Target, a DUF2147 domain-containing protein from Flavobacteriaceae: MKKIAVYLVLSAFVSVLFPQTKADKIIGEYWTETKEGKIEIFKKDNKYFGKIMWRKDARLDTENPDENLRDRSVIGVVFMKDFVFKKDKWVGGEVYSIENGGTYSGKMWLENNDDTLKMRGYLGLSLFGKTATFTRVE

Starting design, a 93-residue minibinder: MSARERALQESYRARRQFLDAMHHRRAERLLELLRERRPRSWEEIFAILEQLAREYGIEEEVTPEGARRLFAAYRGARLYLRLVRRLGLRPRR

Computed backbone of the complex, before any changes:
Amino acid sequence: MKKIAVYLVLSAFVSVLFPQTKADKIIGEYWTETKEGKIEIFKKDNKYFGKIMWRKDARLDTENPDENLRDRSVIGVVFMKDFVFKKDKWVGGEVYSIENGGTYSGKMWLENNDDTLKMRGYLGLSLFGKTATFTRVE
Amino acid sequence: MSARERALQESYRARRQFLDAMHHRRAERLLELLRERRPRSWEEIFAILEQLAREYGIEEEVTPEGARRLFAAYRGARLYLRLVRRLGLRPRR
Repeated sequence: MKKIAVYLVLSAFVSVLFPQTKADKIIGEYWTETKEGKIEIFKKDNKYFGKIMWRKDARLDTENPDENLRDRSVIGVVFMKDFVFKKDKWVGGEVYSIENGGTYSGKMWLENNDDTLKMRGYLGLSLFGKTATFTRVE
Repeated sequence: MSARERALQESYRARRQFLDAMHHRRAERLLELLRERRPRSWEEIFAILEQLAREYGIEEEVTPEGARRLFAAYRGARLYLRLVRRLGLRPRR
């Protein structure tokens, strides 16, 4: 009797203490579509950011427009910056491409019960861009 | 690095960024307008984007930041081709 009551109280207590906001659902680690890279989405100052955590091809940031940054590893680069949550999407951010050194406007959203992250990078209008797919690390 | 080499490198990056964004069929109308009007300011780019949003029936708001980013890539891509031609070089992909 007492053991069952304590178990139920503890379970309910944990649920109350850690409510997940809709905006914070994006936080976590994700695989790239090919699983040859892993990123982390994190929150800072009420904005959302993305960092390269691991890559099979651990290269340098050679395409960066700042020559002083070209010798750094791409691992640890915060390549997604300043996203804010609005109406089920993370918008208003920017995305840096290590492939061409360019910075794009960005927006992100979740699909498939929050297990799939979509990120669209574009110039001008979102019509002129590409969408990358990431899957949540289990 | 010389000023010439820096200008080539910077304009090449803008060209790569521009081309990577514009390689889809969806960008054909934008490319046509850019060729016809040859905008010389981000404000002219802003007007082109507003026209395209109307033509496609898109409710997306055009922002000054988005127009400036597209203009910078467009201007750099054009500069790269001018520099390459002036210097007798072949354009990189």

The target site includes a polar patch around Glu63, Glu67 and Arg70, a stretch from Glu94 to Lys107, and a largely nonpolar loop from Leu123 to Phe128, followed by Gly129 and Lys130. All structures and binding effects here are computed estimates that experiments would have to confirm. Each step mutates the binder and is compared with the parent sequence, the best design up to that point.

## Step 1: Arg13 and Ala21

In p.Arg13His/p.Ala21Trp, the original arginine hydrogen-bonds to the target's Glu63 backbone and the alanine rests on target Leu123. Predicted binding is greatly reduced. His13 keeps the hydrogen bond and Trp21 spreads across target Tyr104 and Gly121 to Leu123, so lost contacts do not explain the result.

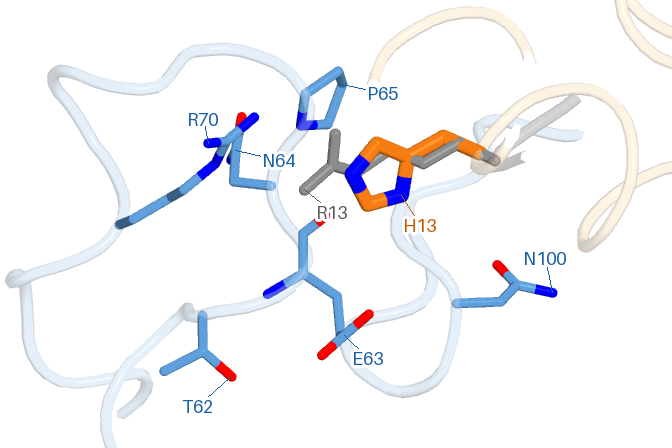
The p.Arg13His site near target Glu63, Pro65 and Arg70, with the old side chain gray, the new one orange and target residues blue. In every panel, a dashed line is a polar contact in that particular model; a bond that most other predictions lack is treated as absent in the text.

## Step 2: His23 and Glu60

The pair p.His23Tyr/p.Glu60Thr replaces a histidine lying against target Lys130 and a glutamate hydrogen-bonded to target Ser126. The variant ranks far worse, and no reliable complex emerges. Threonine may be too short to reach the serine, though either mutation could be responsible.

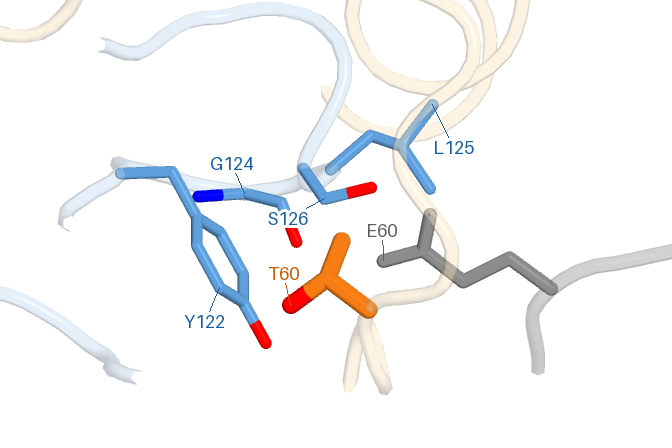
The p.Glu60Thr mutation overlaid on the parent pose, near target Leu125 and Ser126.

## Step 3: Arg16 and Gln17

Before p.Arg16Phe/p.Gln17Arg, the binder's helix 1 meets target Asn100 through Arg16, while Gln17 contacts target Gly102, Tyr104 and Leu123 and hydrogen-bonds to the Thr103 backbone. The result is a large predicted loss, with the binder's placement uncertain. A long, charged side chain may fit poorly at position 17.

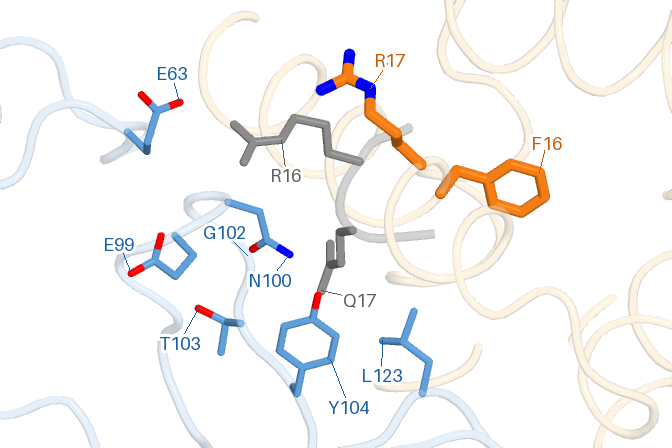
The p.Arg16Phe/p.Gln17Arg mutations overlaid on the parent pose, near target Asn100, Thr103 and Tyr104.

## Step 4: Ala27 and Leu30

With p.Ala27Leu/p.Leu30Phe, helix 2 changes beside target Phe128, which the alanine grazes and the leucine packs against. The design is predicted to bind far more weakly and has no dependable docking position. The larger side chains may crowd the target's ring.

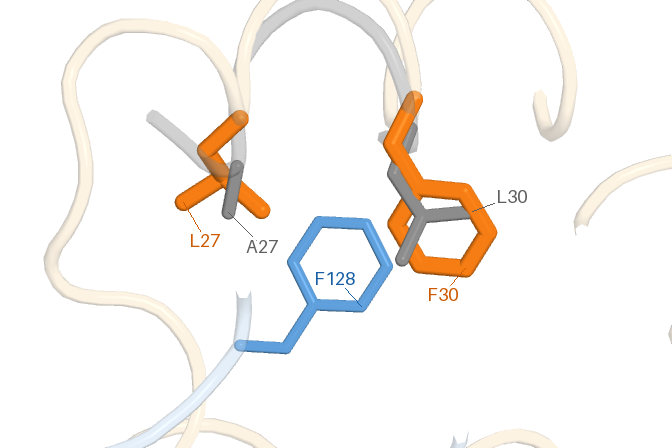
The p.Ala27Leu/p.Leu30Phe mutations beside target Phe128.

## Step 5: Met1 and Arg26

In p.Met1Glu/p.Arg26Met, the original methionine only brushes target Glu67 and Arg70. The arginine lies against target Leu127 and hydrogen-bonds to its backbone, near the like charge of target Arg120. Predicted binding is sharply reduced, and the complex cannot be modelled confidently. Methionine's side chain cannot supply that hydrogen bond, which may outweigh any relief from repulsion.

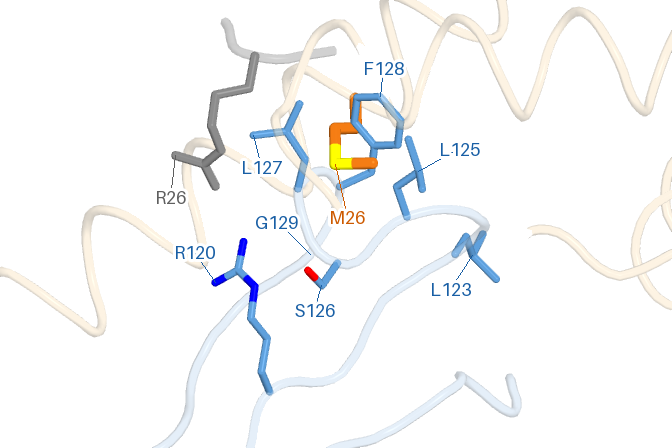
The p.Arg26Met mutation overlaid on the parent pose, near target Arg120 and Leu127.

## Step 6: Gln17 and Gly66

The mutations p.Gln17Asn/p.Gly66Asn shorten the amide beside target Thr103 and Tyr104 and add a side chain where helix 4 skims target Gly124. This variant ranks much worse, without a trustworthy pose. Asparagine may pack poorly at position 17 or lack room at position 66.

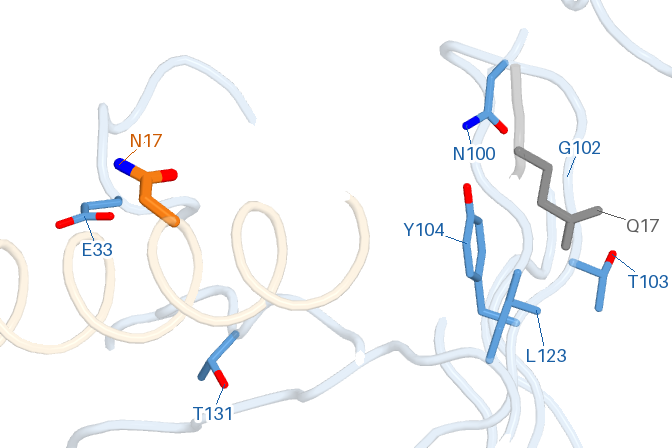
The p.Gln17Asn mutation overlaid on the parent pose, near target Thr103, Tyr104 and Leu123.

## Step 7: Ala21 and His24

The pair p.Ala21Trp/p.His24Tyr alters the alanine on target Leu123 and a loop histidine with no stable target contact. A large predicted loss follows. Trp21 hydrogen-bonds to target Tyr104 but leaves Leu123, and Tyr24 hardly reaches target Gly129. Both Trp21 variants fare badly, suggesting that bulk here disturbs the fit.

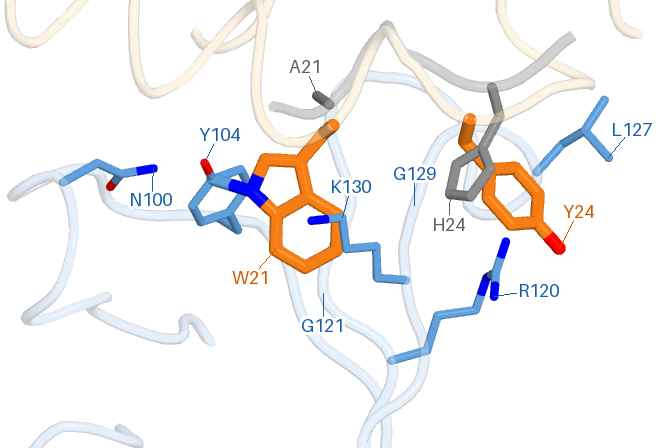
The p.Ala21Trp/p.His24Tyr mutations near target Tyr104, Gly129 and Lys130.

## Step 8: Gln17 and Ile45

In p.Gln17Thr/p.Ile45Val, the glutamine bonded to the target's Thr103 backbone changes along with a helix 3 isoleucine that makes no steady target contact. The design is predicted to bind more tightly and becomes the parent sequence. Thr17 retains the packing on target Gly102, Tyr104 and Leu123, and its backbone hydrogen-bonds to Tyr104. Binder Arg13 also reaches target Gly101. The compact threonine may let helix 1 sit closer, although Val45 could contribute indirectly.

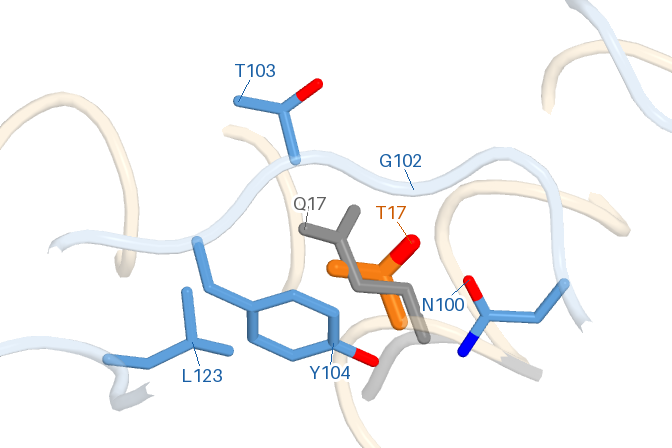
The p.Gln17Thr mutation near target Gly102, Tyr104 and Leu123.

## Step 9: Arg13 and Leu70

Ahead of p.Arg13Gln/p.Leu70Met, binder Arg13 contacts target Glu63, Pro65 and Gly101, and binder Leu70 covers target Leu123 and Gly124. The variant ranks worse. Gln13 keeps the backbone hydrogen bond to Glu63 but loses Gly101, while Met70 touches the same residues as leucine. Shorter reach or a more flexible nonpolar side chain could account for the decline.

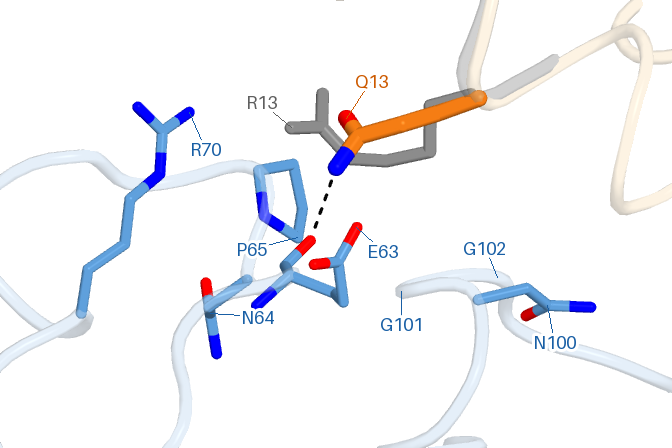
The p.Arg13Gln mutation near target Glu63, Pro65 and Gly101.

## Step 10: Thr17 and Leu49

The combination p.Thr17Val/p.Leu49Gly replaces the threonine beside target Tyr104 and a helix 3 leucine resting on target Gly124 and Leu125. Predicted binding is greatly reduced. Val17 loses the contact with target Gly102 and the hydrogen bond to Tyr104, and Gly49 scarcely meets Leu125. Glycine probably leaves a cavity and may loosen the helix.

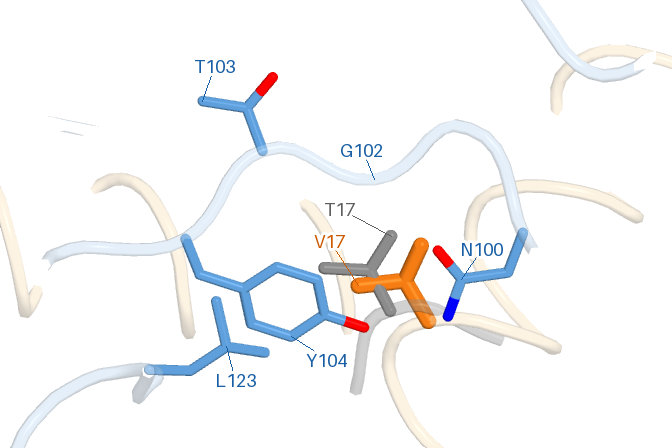
The p.Thr17Val mutation near target Gly102, Tyr104 and Leu123.

## Step 11: Arg6 and Phe18

In p.Arg6Ile/p.Phe18Val, the outgoing arginine forms a salt bridge with target Glu67, and the phenylalanine lightly touches target Leu123. The variant is predicted to bind much more weakly. Ile6 makes no lasting contact, and Val18 stays marginal. The missing charge pair is a plausible cause, as is poorer packing within the binder.

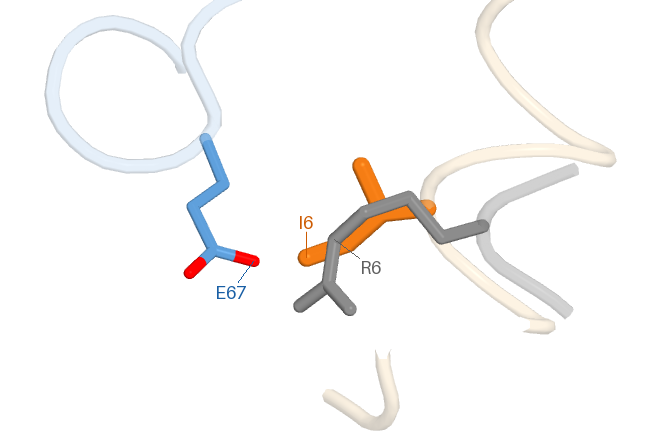
The p.Arg6Ile mutation near target Glu67.

## Step 12: Met22 and His23

The loop mutations p.Met22Ser/p.His23Leu replace a methionine lying on target Leu123 and Phe128 and the histidine against target Lys130. They bring a large predicted loss. Neither new residue holds a target contact. Binder Arg16 and Asp20 gain salt bridges to target Glu63 and Lys130, respectively, but these apparently cannot offset the lost packing.

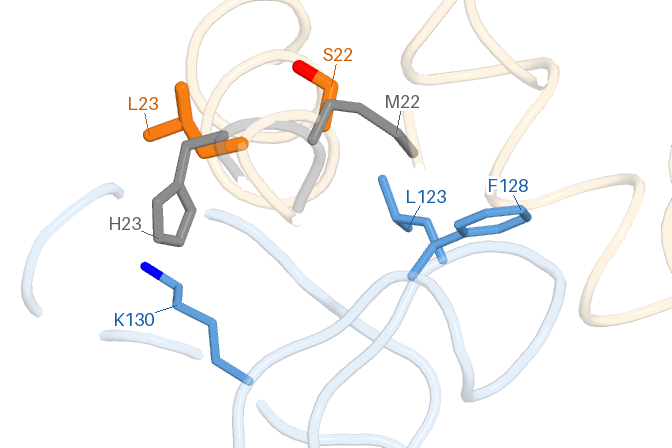
The p.Met22Ser/p.His23Leu mutations near target Leu123, Phe128 and Lys130.

## Step 13: Leu30 and Leu49

The pair p.Leu30Arg/p.Leu49Ile changes the leucines facing target Phe128 and target Gly124 and Leu125, respectively. The design ranks far worse. Arg30 keeps Phe128 and hydrogen-bonds to the target's Leu127 backbone, while Ile49 loses Gly124. A charge in this nonpolar patch may be costly, and isoleucine, like glycine, seems unable to fill leucine's space.

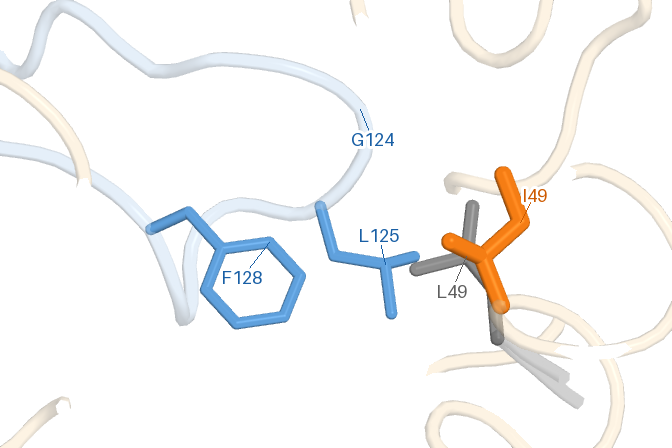
The p.Leu49Ile mutation near target Gly124, Leu125 and Phe128.

## Step 14: His24 and Glu65

Neither residue replaced in p.His24Gly/p.Glu65Arg, one in a loop and one in helix 4, has a steady target contact. Predicted binding is improved, and both mutations enter the parent sequence. Arg65 forms a salt bridge with target Glu94, while Gly24 stays clear of the target. Binder Glu61 pairs with target Lys107, and the backbones of binder Ala21 and target Gly129 hydrogen-bond. Reversing the charge near Glu94 probably helps, but glycine may also relax the loop.

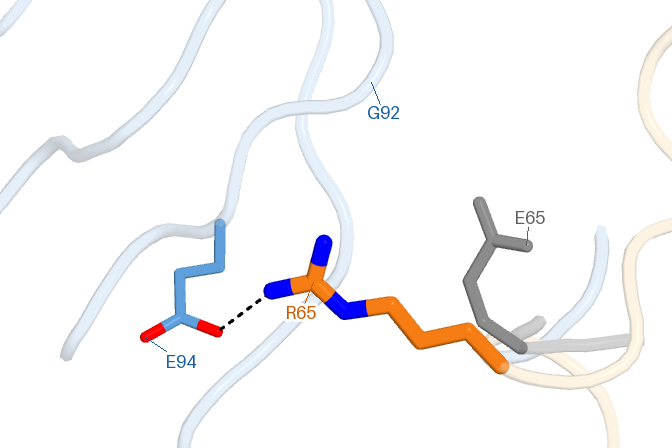
The p.Glu65Arg mutation near target Gly92 and Glu94.

## Step 15: Arg26 and Leu70

In p.Arg26His/p.Leu70Pro, the original arginine lies along target Leu127 and the leucine covers target Leu123 and Gly124. The predicted loss is large, and no convincing bound arrangement is found. Proline probably distorts helix 4, and histidine lacks arginine's reach.

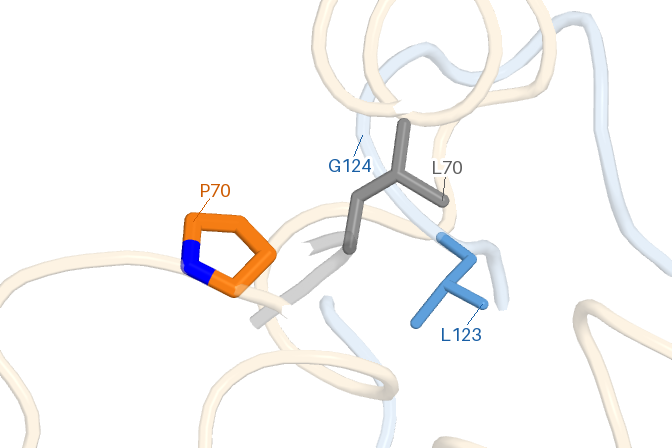
The p.Leu70Pro mutation overlaid on the parent pose, near target Leu123 and Gly124.

## Step 16: Arg25 and Leu52

The mutations p.Arg25Pro/p.Leu52Ile replace an arginine without stable target contacts and a leucine against target Phe128. Predicted binding is essentially unchanged, so the parent sequence stays. Ile52 keeps Phe128 and adds target Leu125, while Pro25 remains off the interface. Proline is probably tolerated because it sits at the start of helix 2.

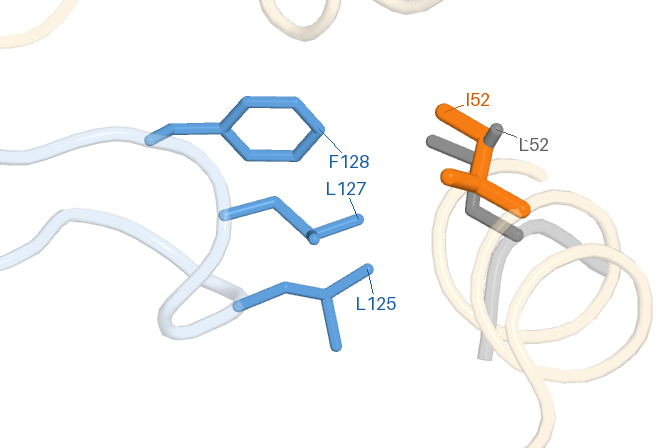
The p.Leu52Ile mutation near target Leu125, Leu127 and Phe128.

## Step 17: Tyr56 and Leu70

With p.Tyr56Ser/p.Leu70Ser, serines replace the tyrosine on target Leu127 and the leucine on target Leu123 and Gly124. The variant is predicted to bind far more weakly, and its position on the target is unresolved. Small polar side chains probably leave the nonpolar loop poorly covered.

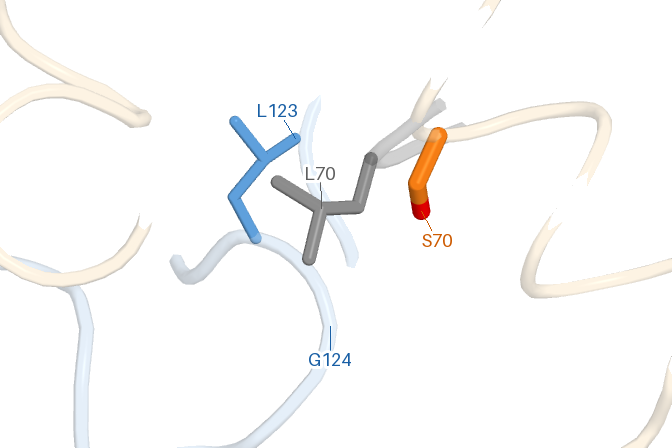
The p.Leu70Ser mutation overlaid on the parent pose, near target Leu123 and Gly124.

## Final design

The best design comes from step 14 and carries p.Gln17Thr/p.His24Gly/p.Ile45Val/p.Glu65Arg. It ranks better than the start, and its interface is predicted with confidence.

Final sequence: MSARERALQESYRARRTFLDAMHGRRAERLLELLRERRPRSWEEVFAILEQLAREYGIEEEVTPRGARRLFAAYRGARLYLRLVRRLGLRPRR

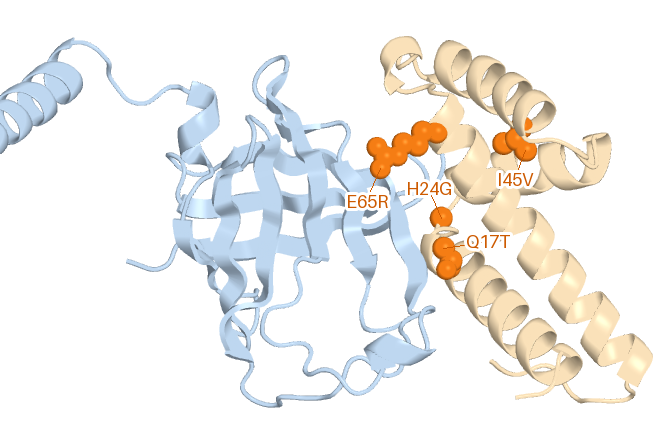
The final complex, with the target pale blue, the binder pale orange and side chains that differ from the start as orange spheres.

## What the predictions favor

Because mutations come in pairs, preferences at single positions are inferences. The predictions favor a close nonpolar fit around the target's Leu123 to Phe128 loop, supplied by binder Leu30, Leu49, Leu52, Ala53, Tyr56, Ile58 and Leu70 and the long side chain of Arg26. Position 52 also accepts isoleucine.

Along helix 1, they favor a compact threonine at position 17 beside target Tyr104, a small Ala21 near target Leu123 and Gly129, and a long Arg13 spanning target Glu63 to Gly101. Binder Arg16 and Asp20 meet target Asn100, and binder His23 meets target Lys130. Complementary charges complete the interface, with binder Arg65 and Arg69 facing target Glu94 and binder Glu61 facing target Lys107.

The predictions argue against added bulk at binder positions 21 and 30, against charge, glycine or serine in the nonpolar patch, and against proline within helix 4. New contacts alone do not ensure a predicted gain, especially when existing packing is lost.